# Side-chain swaps in a minibinder against lumazine synthase

The target is bacterial 6,7-dimethyl-8-ribityllumazine synthase, an enzyme of riboflavin biosynthesis.

Target sequence: MTTFLDGQPDGAGRRFAVAVAEFNGDVTGALLDGCLATLRAHGVDDDRITVARVPGAFELPLCCQALAASGRYAAVIALGAVIRGETPHFEHVAGGCREGLMRVMLDQRLPVVFGVLTTDTLDQARRRADPALLTGADAGSRERSEKTAPRSNKGAEAALVALRMADLLSRI

Starting binder, 68 residues: PKAVEAKLKYSSEYKGYLYMTFFVTFDDGSTEYEPFRIPVDGKTEDELKEATRQSVKDYYGDDVILIQ

Modelled complex:
């Protein structure tokens, strides 16, 4: 009979680290809020969550490497927002961040969750973080976003991935 | 696949929002965990339940059985 392992989103007894970029702080602050709310909802006490702030998404890999290497956490969650129209080096920053986080995860053998928004526009990032950040003509689109698009935020989704992967790896 | 049941499994109120995670079962036997959130906005418990019901049904369809 085939053995199926399915990571549960139960965080009780585990420690989690969150590395959050300060650039695009309204977006990343909303991602952090969703992440923390989800970890708490799933049994992770506040004293078992560490938040480290870095200037931008390019600094996330080194921060996550240090957190992972400490051995104190069941998973690390990286939160950031990189917007194509806000940086002349979008592909370099976004690509470097993604590649660096993948390397950390495999080298440290620990979940490092990519909760970094990489979008063409700021409003796209706002929709993925908190539709309430939308302004002006996009206010009507906010109602539709709450109805038809994720009413979740990317930080909440990243927390769920971290919880499930931490549990899954504990069973292998 | 079509969602048949969404059961509330986890919730937390945080900075003006009620964050919830539903365990969803589909007609093909697959499952998922899906996060939702509702602004609290001075809503009563019954108003929060109704807003949640509307949000879940808007996302998964009116036929989904909601268990709160």
């Amino acid at each position: 009979m085939t053995t199926f392992l399915d990571g549960q989103p139960d965080g009780a007894g585990r420690r989690f680290a969150v590395a959050v970029a300060e650039f695009n702080g309204d977006v990343t602050g909303a991602l952090l809020d969703g992440c923390l709310a989800t970890l708490r909802a799933h049994g992770v006490d506040d004293d078992r969550i560490t938040v480290a702030r870095v200037p931008g998404a390019f600094e996330l890999p080194l921060c996550c490497q240090a957190l992972a290497a400490s051995g104190r956490y069941a998973a690390v969650i990286a939160l950031g927002a990189v917007i194509r129209g806000e940086t002349p080096h979008f592909e370099h920053v976004a690509g470097g961040c993604r590649e660096g986080l993948m390397r950390v995860m495999l080298d440290q053998r620990l979940p490092v969750v990519f909760g970094v928004l990489t979008t063409d526009t700021l409003d796209q990032a706002r929709r993925r973080a908190d539709p309430a950040l939308l302004t002006g003509a996009d206010a009507g689109s906010r109602e539709r976003s709450e109805k038809t698009a994720p009413r979740s935020n990317k930080g909440a989704e990243a927390a769920l991935v971290a919880l499930r992967m931490a549990d899954l790896l504990s069973r292998i | 696949p079509k969602a048949v049941e969404a059961k509330l499994k986890y919730s937390s109120e945080y900075k003006g929002y009620l964050y919830m995670t539903f365990f969803v079962t589909f007609d093909d036997g697959s499952t998922e965990y899906e996060p939702f959130r509702i602004p609290v906005d001075g809503k009563t418990e019954d108003e929060l339940k109704e807003a949640t019901r509307q949000s879940v049904k808007d996302y998964y369809g009116d036929d989904v059985i909601l268990i709160q």

The site on the target spans two helical stretches, Asp33 to His42 and Ala156 to Arg164, bordered by Gln8, Pro9 and loop residues from Asp130 to Asn153. The binder faces it mainly with three strands.

All structures and binding effects described here are computed, and none is measured. Each candidate is compared with the reference, the best design so far, which is initially the starting binder. Swaps always refer to binder residues.

## Arginine 37 to alanine

Binder Arg37, on the third strand, forms a salt bridge with target Asp130 and a hydrogen bond to the backbone of Ala129. Swapping it for alanine is predicted to improve binding greatly, and this candidate becomes the reference. The alanine rests on target Pro131, while binder Pro35 gains target Ala156. Arginine's polar contacts may have held the strand in a less favorable position.

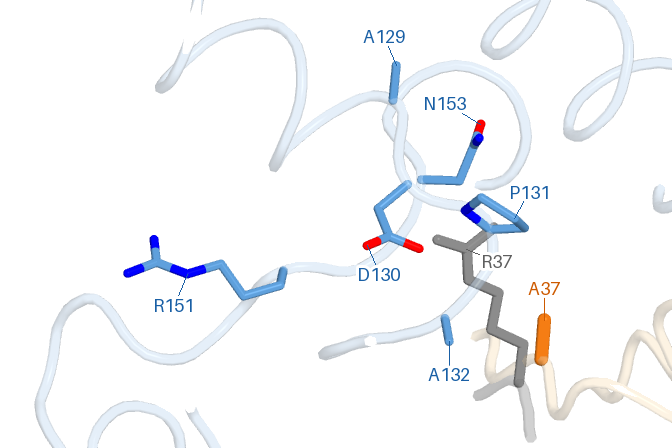
Arginine 37 to alanine, with the old side chain gray, the new one orange, and target residues, including Ala129, Asp130 and Pro131, blue. Each close-up shows one of several predicted models, with close polar atoms joined by dashes; the description keeps to bonds found in a majority of the models.

## Serine 11 to phenylalanine, aspartate 58 to glutamate

Binder Ser11 grazes target Ala41, and Asp58, on the binder's helix, has no stable partner. Predicted affinity is essentially unchanged, so the reference stays. Phe11 also just brushes Ala41, and Glu58 skims target Ala139 and Thr148, probably too lightly to matter.

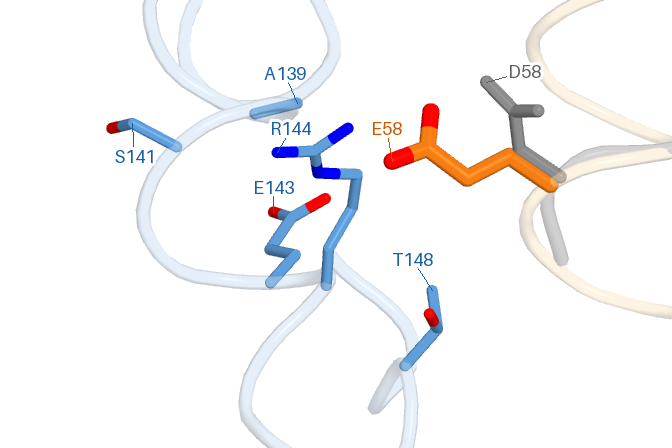
Aspartate 58 to glutamate, with target Ala139, Arg144 and Thr148.

## Tyrosine 17 to phenylalanine, tyrosine 33 to glutamate

Binder Tyr17 lies against target Pro131, while binder Tyr33 hydrogen-bonds to target Gln8 and covers Pro9 and Arg164. Predicted affinity falls sharply. Phe17 keeps its contact and adds target Ala132. Glu33 forms a salt bridge with Arg164 but gives up Gln8 and Pro9, although binder Phe23 now reaches that proline. Losing Tyr33 is the likelier cause, but the swaps are not tested separately.

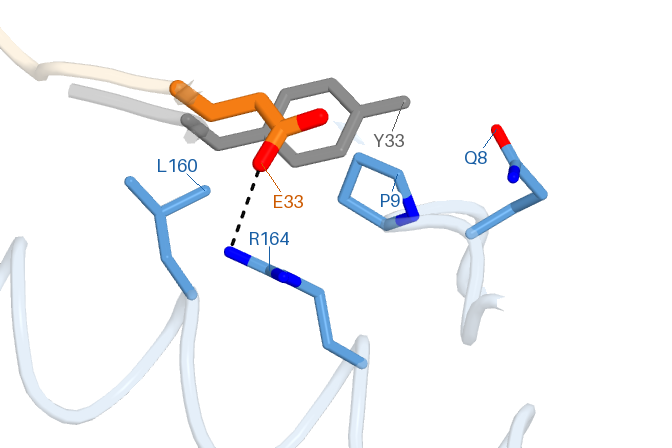
Tyrosine 33 to glutamate, with target Gln8, Pro9 and Arg164.

## Tyrosine 10 to leucine

On the binder's first strand, Tyr10 touches target Pro9, Ala41 and His42. Leucine is expected to reduce affinity. It retains only His42, which suggests that its branched shape fits this patch poorly.

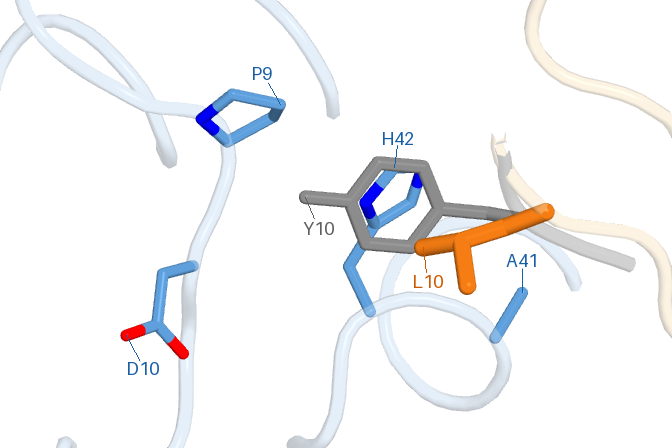
Tyrosine 10 to leucine, with target Pro9, Ala41 and His42.

## Aspartate 58 to asparagine, tyrosine 59 to glutamine

In the binder's helix, Asp58 makes no lasting contact and Tyr59 leans on target Pro150. The candidate is about level by the score and is not kept. The binder shifts, Gln59 meets target Thr135, and Asn58 remains free, so the contact with Pro150 appears dispensable.

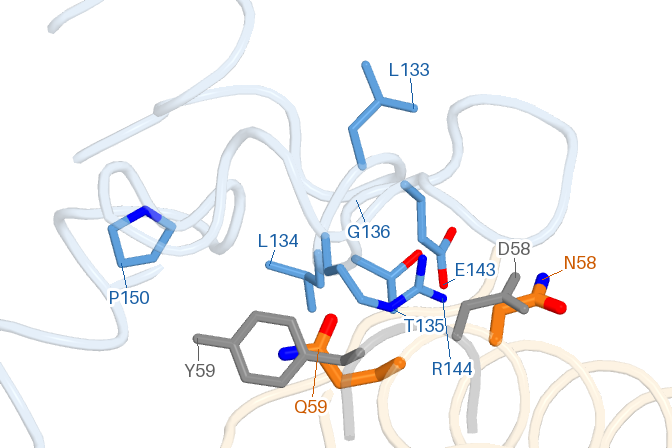
Tyrosine 59 to glutamine and aspartate 58 to asparagine, with target Thr135 and Pro150.

## Proline 35 to glutamate, tyrosine 59 to tryptophan

Binder Pro35 nestles among target Ser152, Ala156, Glu157 and Leu160, and binder Tyr59 touches target Pro150. The pair is predicted to impair binding severely. In a shifted pose, Glu35 trades the proline's packing for a hydrogen bond to target Thr38, Trp59 hardly reaches Pro150, and binder Thr21 loses target Leu160. A carboxylate plausibly suits this partly nonpolar spot beside Glu157 badly, though the tryptophan may contribute.

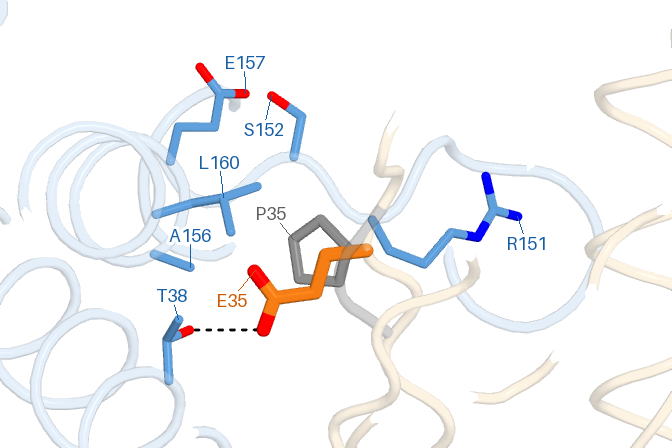
Proline 35 to glutamate, with target Thr38, Ala156, Glu157 and Leu160.

## Tyrosine 19 to arginine, glutamate 34 to arginine

Tyr19, on the binder's second strand, lies over target Gly34, Ala37 and Pro131. Binder Glu34 hydrogen-bonds to target Ser152, near the like-charged Glu157. This candidate is far inferior by the score. It cannot be placed reliably on the target, so its contacts are unknown. One possibility is that arginine substitutes poorly for a ring over such small, nonpolar residues.

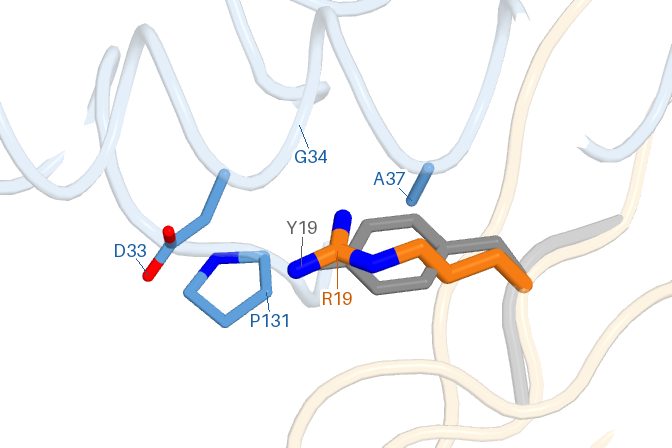
Tyrosine 19 to arginine, laid onto the reference's pose, with target Gly34, Ala37 and Pro131.

## Serine 11 to leucine, phenylalanine 36 to methionine

Binder Ser11 lightly touches target Ala41, and binder Phe36 meets target Leu133. Expected affinity holds steady, and the reference is retained. Leu11 engages no more than serine does, and Met36 lets go of Leu133, a contact that seems to count for little.

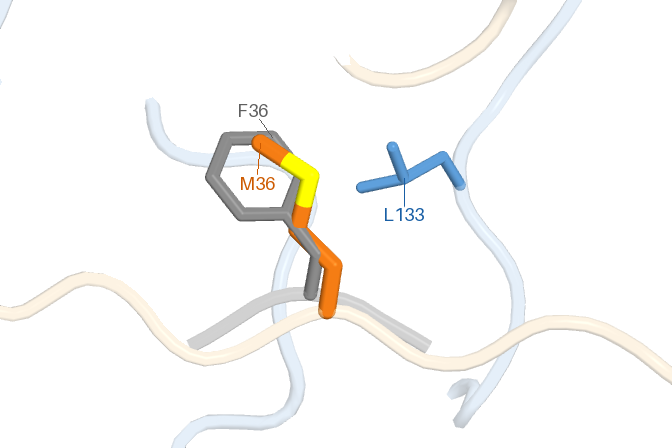
Phenylalanine 36 to methionine, with target Leu133.

## Tyrosine 14 to arginine

Binder Tyr14 runs along a target helix at Asp33, Leu36, Ala37 and Arg40. Arginine leaves predicted binding about the same and is not carried forward. It keeps the first three contacts and forms a salt bridge with Asp33, while binder Ser12 gains a hydrogen bond to the backbone of target Ala37. These gains may offset losing Arg40.

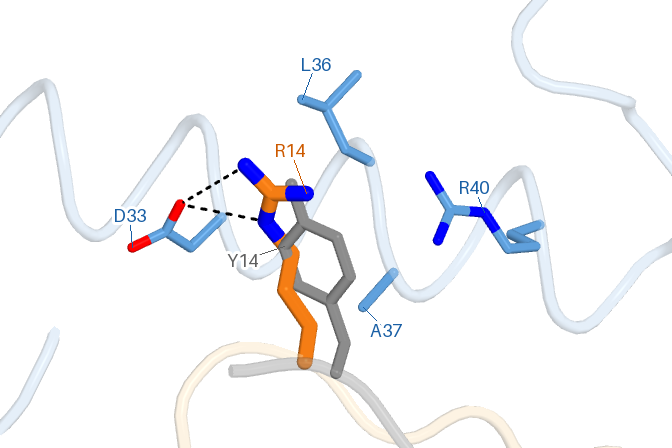
Tyrosine 14 to arginine, with target Asp33, Leu36, Ala37 and Arg40.

## Proline 35 to phenylalanine, phenylalanine 36 to leucine

Binder Pro35 sits against target Ser152, Ala156, Glu157 and Leu160, and its neighbor Phe36 against target Leu133. With both swapped, predicted affinity falls steeply. No dependable pose emerges. Since position 36 accepts methionine, a phenyl ring crowding the proline's place is the more plausible cause.

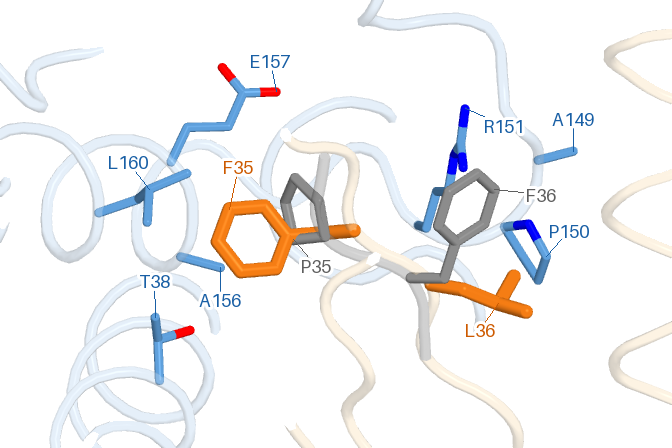
Proline 35 to phenylalanine and phenylalanine 36 to leucine, with target Ala156, Glu157 and Leu160.

## Tyrosine 19 to methionine, aspartate 58 to asparagine

Binder Tyr19 covers target Gly34, Ala37 and Pro131, whereas binder Asp58 has no regular partner. The swaps are expected to reduce affinity greatly, and the binder's placement becomes uncertain. Asn58 is tolerated in an earlier candidate, which points to methionine, a flexible chain lacking the ring's flat face.

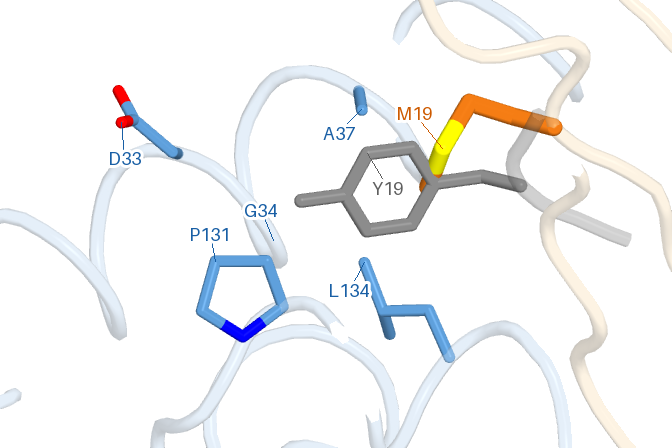
Tyrosine 19 to methionine, with target Gly34, Ala37 and Pro131.

## Tyrosine 14 to tryptophan

Binder Tyr14 contacts target Asp33, Leu36, Ala37 and Arg40. The larger ring is predicted to impair binding. Trp14 touches the same residues, so the contacts do not explain the loss.

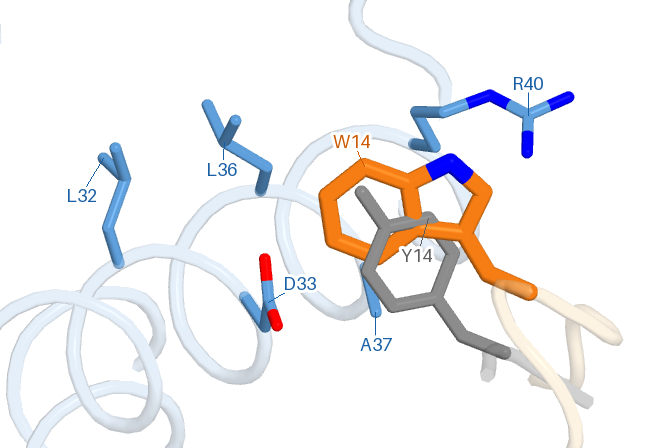
Tyrosine 14 to tryptophan, with target Asp33, Leu36, Ala37 and Arg40.

## Tyrosine 17 to glycine, alanine 37 to methionine

Binder Tyr17 and Ala37 both rest on target Pro131. By the score this is roughly a tie, and the reference stands. Neither new residue holds a stable contact, though binder Tyr10 gains a hydrogen bond to target Asp10. The lost packing may be minor, or the new bond may compensate.

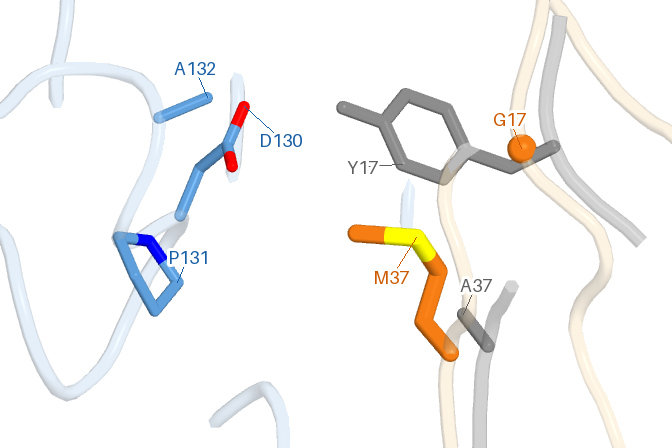
Alanine 37 to methionine and tyrosine 17 to glycine, with target Asp130, Pro131 and Ala132.

## Serine 11 to tyrosine, tyrosine 19 to methionine

Binder Ser11 skims target Ala41, and binder Tyr19 spans target Gly34, Ala37 and Pro131. A large fall in predicted affinity follows, with no trustworthy pose. Position 11 accepts other bulky residues, so suspicion again rests on removing the ring at 19.

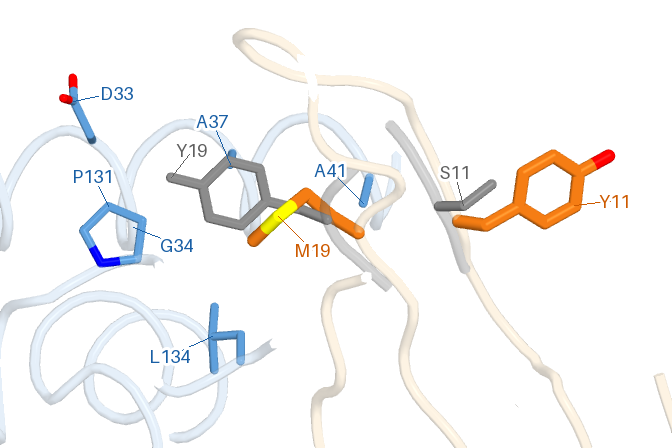
Tyrosine 19 to methionine and serine 11 to tyrosine, with target Gly34, Ala37, Ala41 and Pro131.

## Tyrosine 10 to phenylalanine, proline 35 to valine

Binder Tyr10 meets target Pro9, Ala41 and His42, and binder Pro35 meets target Ser152, Ala156, Glu157 and Leu160. The result is far inferior by the score. Phe10 loses Pro9, and Val35 keeps only Ala156 and Leu160. Nonpolar character alone may not replace proline's compact ring, although neither swap is isolated.

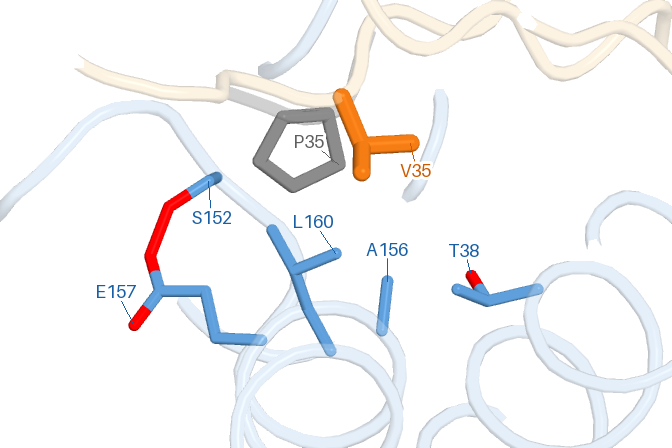
Proline 35 to valine, with target Ser152, Ala156, Glu157 and Leu160.

## Serine 12 to valine, isoleucine 38 to valine

Binder Ser12 touches target Ala41, while binder Ile38 makes no consistent contact. Together the swaps are expected to enhance affinity, and both enter the reference. The pose shifts, and Val12 reaches target Ala37 and Arg40 as well as Ala41. Its methyl groups probably suit these alanines better than a hydroxyl does. Val38 stays out of contact but could act indirectly.

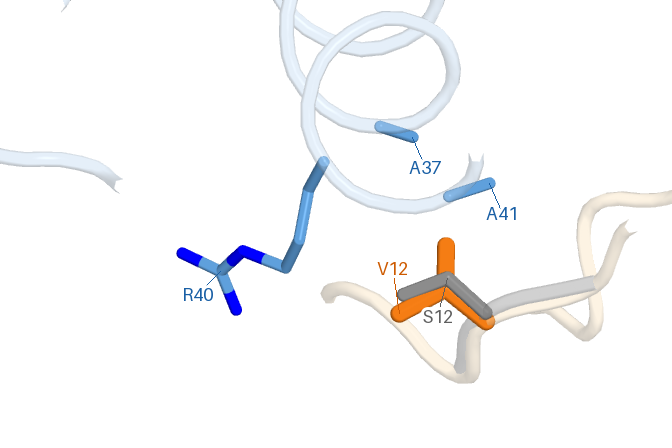
Serine 12 to valine, with target Ala37, Arg40 and Ala41.

## Serine 55 to glutamine, aspartate 58 to glutamate

In the new reference, binder Ser55 brushes target Thr135, and binder Asp58 grazes target Gly136 and Arg144. Predicted affinity scarcely moves, and neither swap is kept. Gln55 lies against target Leu133 and Leu134, and Glu58 against Leu134. Extra contact with this loop apparently adds little.

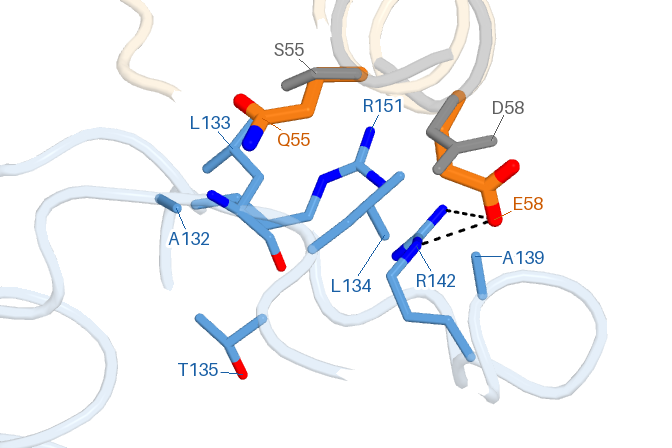
Aspartate 58 to glutamate and serine 55 to glutamine, with target Leu133, Leu134 and Thr135.

## Alanine 37 to tryptophan, glutamine 54 to leucine

Binder Ala37 sits on target Pro131, and binder Gln54 has no settled contact. This pair is predicted to impair binding. Leu54 remains unengaged, while Trp37 spreads over target Ala129, Asp130, Pro131 and Asn153. The binder shifts, and its Tyr17 and Tyr19 both lose Pro131, suggesting that the indole gains contacts at its neighbors' expense.

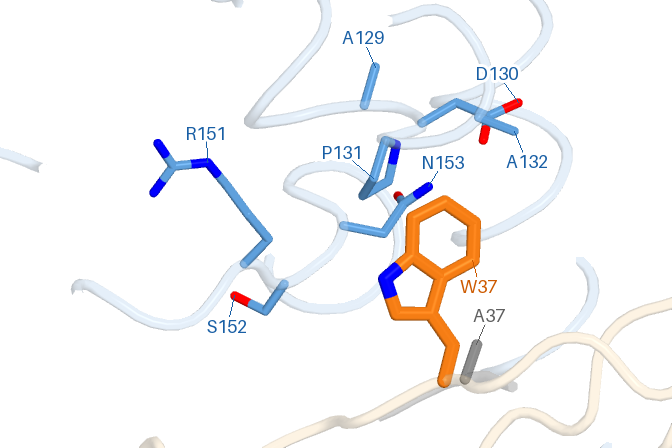
Alanine 37 to tryptophan, with target Ala129, Asp130, Pro131 and Asn153.

## Tyrosine 10 to alanine, tyrosine 19 to tryptophan

Binder Tyr10 touches target Pro9, Ala41 and His42, and binder Tyr19 covers target Gly34, Ala37 and Pro131. Predicted affinity rises, and both swaps are carried forward. In a shifted pose, Trp19 keeps the tyrosine's partners and adds target Asp33 and Asn153. Ala10 loses Pro9 but, unlike leucine, holds both Ala41 and His42. The broader ring at 19 plausibly helps, but the gain belongs to the pair.

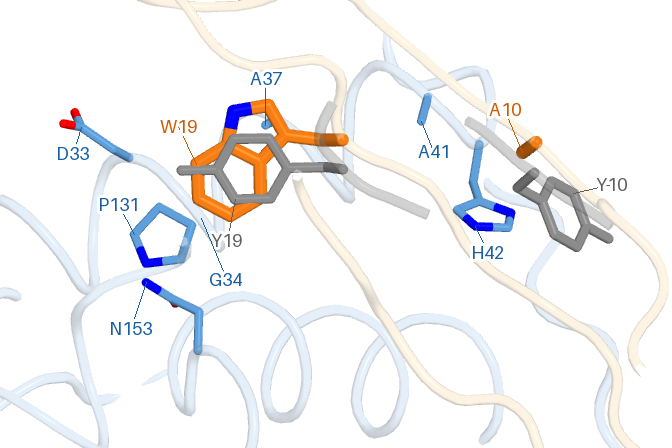
Tyrosine 19 to tryptophan and tyrosine 10 to alanine, with target Gly34, Ala37, Ala41, His42 and Pro131.

## The final design

The best design overall: PKAVEAKLKASVEYKGYLWMTFFVTFDDGSTEYEPFAVPVDGKTEDELKEATRQSVKDYYGDDVILIQ

It differs from the start at Ala10, Val12, Trp19, Ala37 and Val38. It is far superior to the start by the score, and its interface is predicted with confidence.

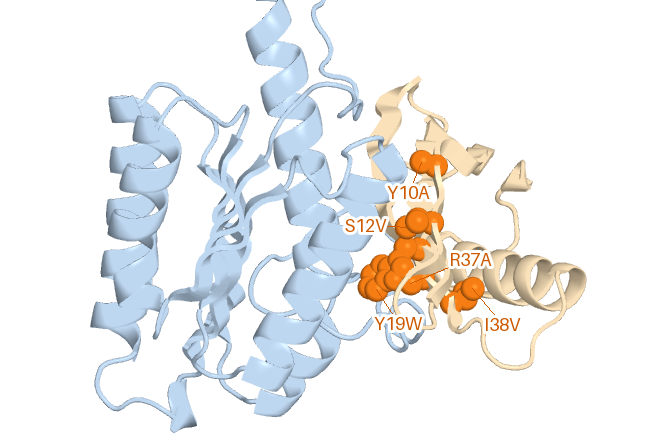
The final complex, with the target pale blue, the binder pale orange, and side chains that differ from the start as orange spheres.

## What this target wants from a binder

The predictions favor an aromatic ring at binder position 19, over target Gly34, Ala37 and Pro131, and proline at 35, against target Ala156 and Leu160. Every candidate lacking either fares much worse, as does the one that replaces binder Tyr33 beside target Gln8, Pro9 and Arg164, though each carries a second swap.

Small nonpolar side chains are favored around these anchors: alanine at binder position 37 and, within paired swaps, valine at 12 and alanine at 10. Position 14 takes tyrosine or arginine. The final model also pairs binder Lys15 with target Asp33, binder Thr21 with target His42, and binder Glu32 and Glu34 with target Arg144, but no candidate tests these polar contacts alone.

On the binder, the predictions disfavor leucine at 10, tryptophan at 14, and arginine or probably tryptophan at 37. Swaps at 11, 55 and 58 make little difference. Overall, they favor close packing by the strands over added salt bridges.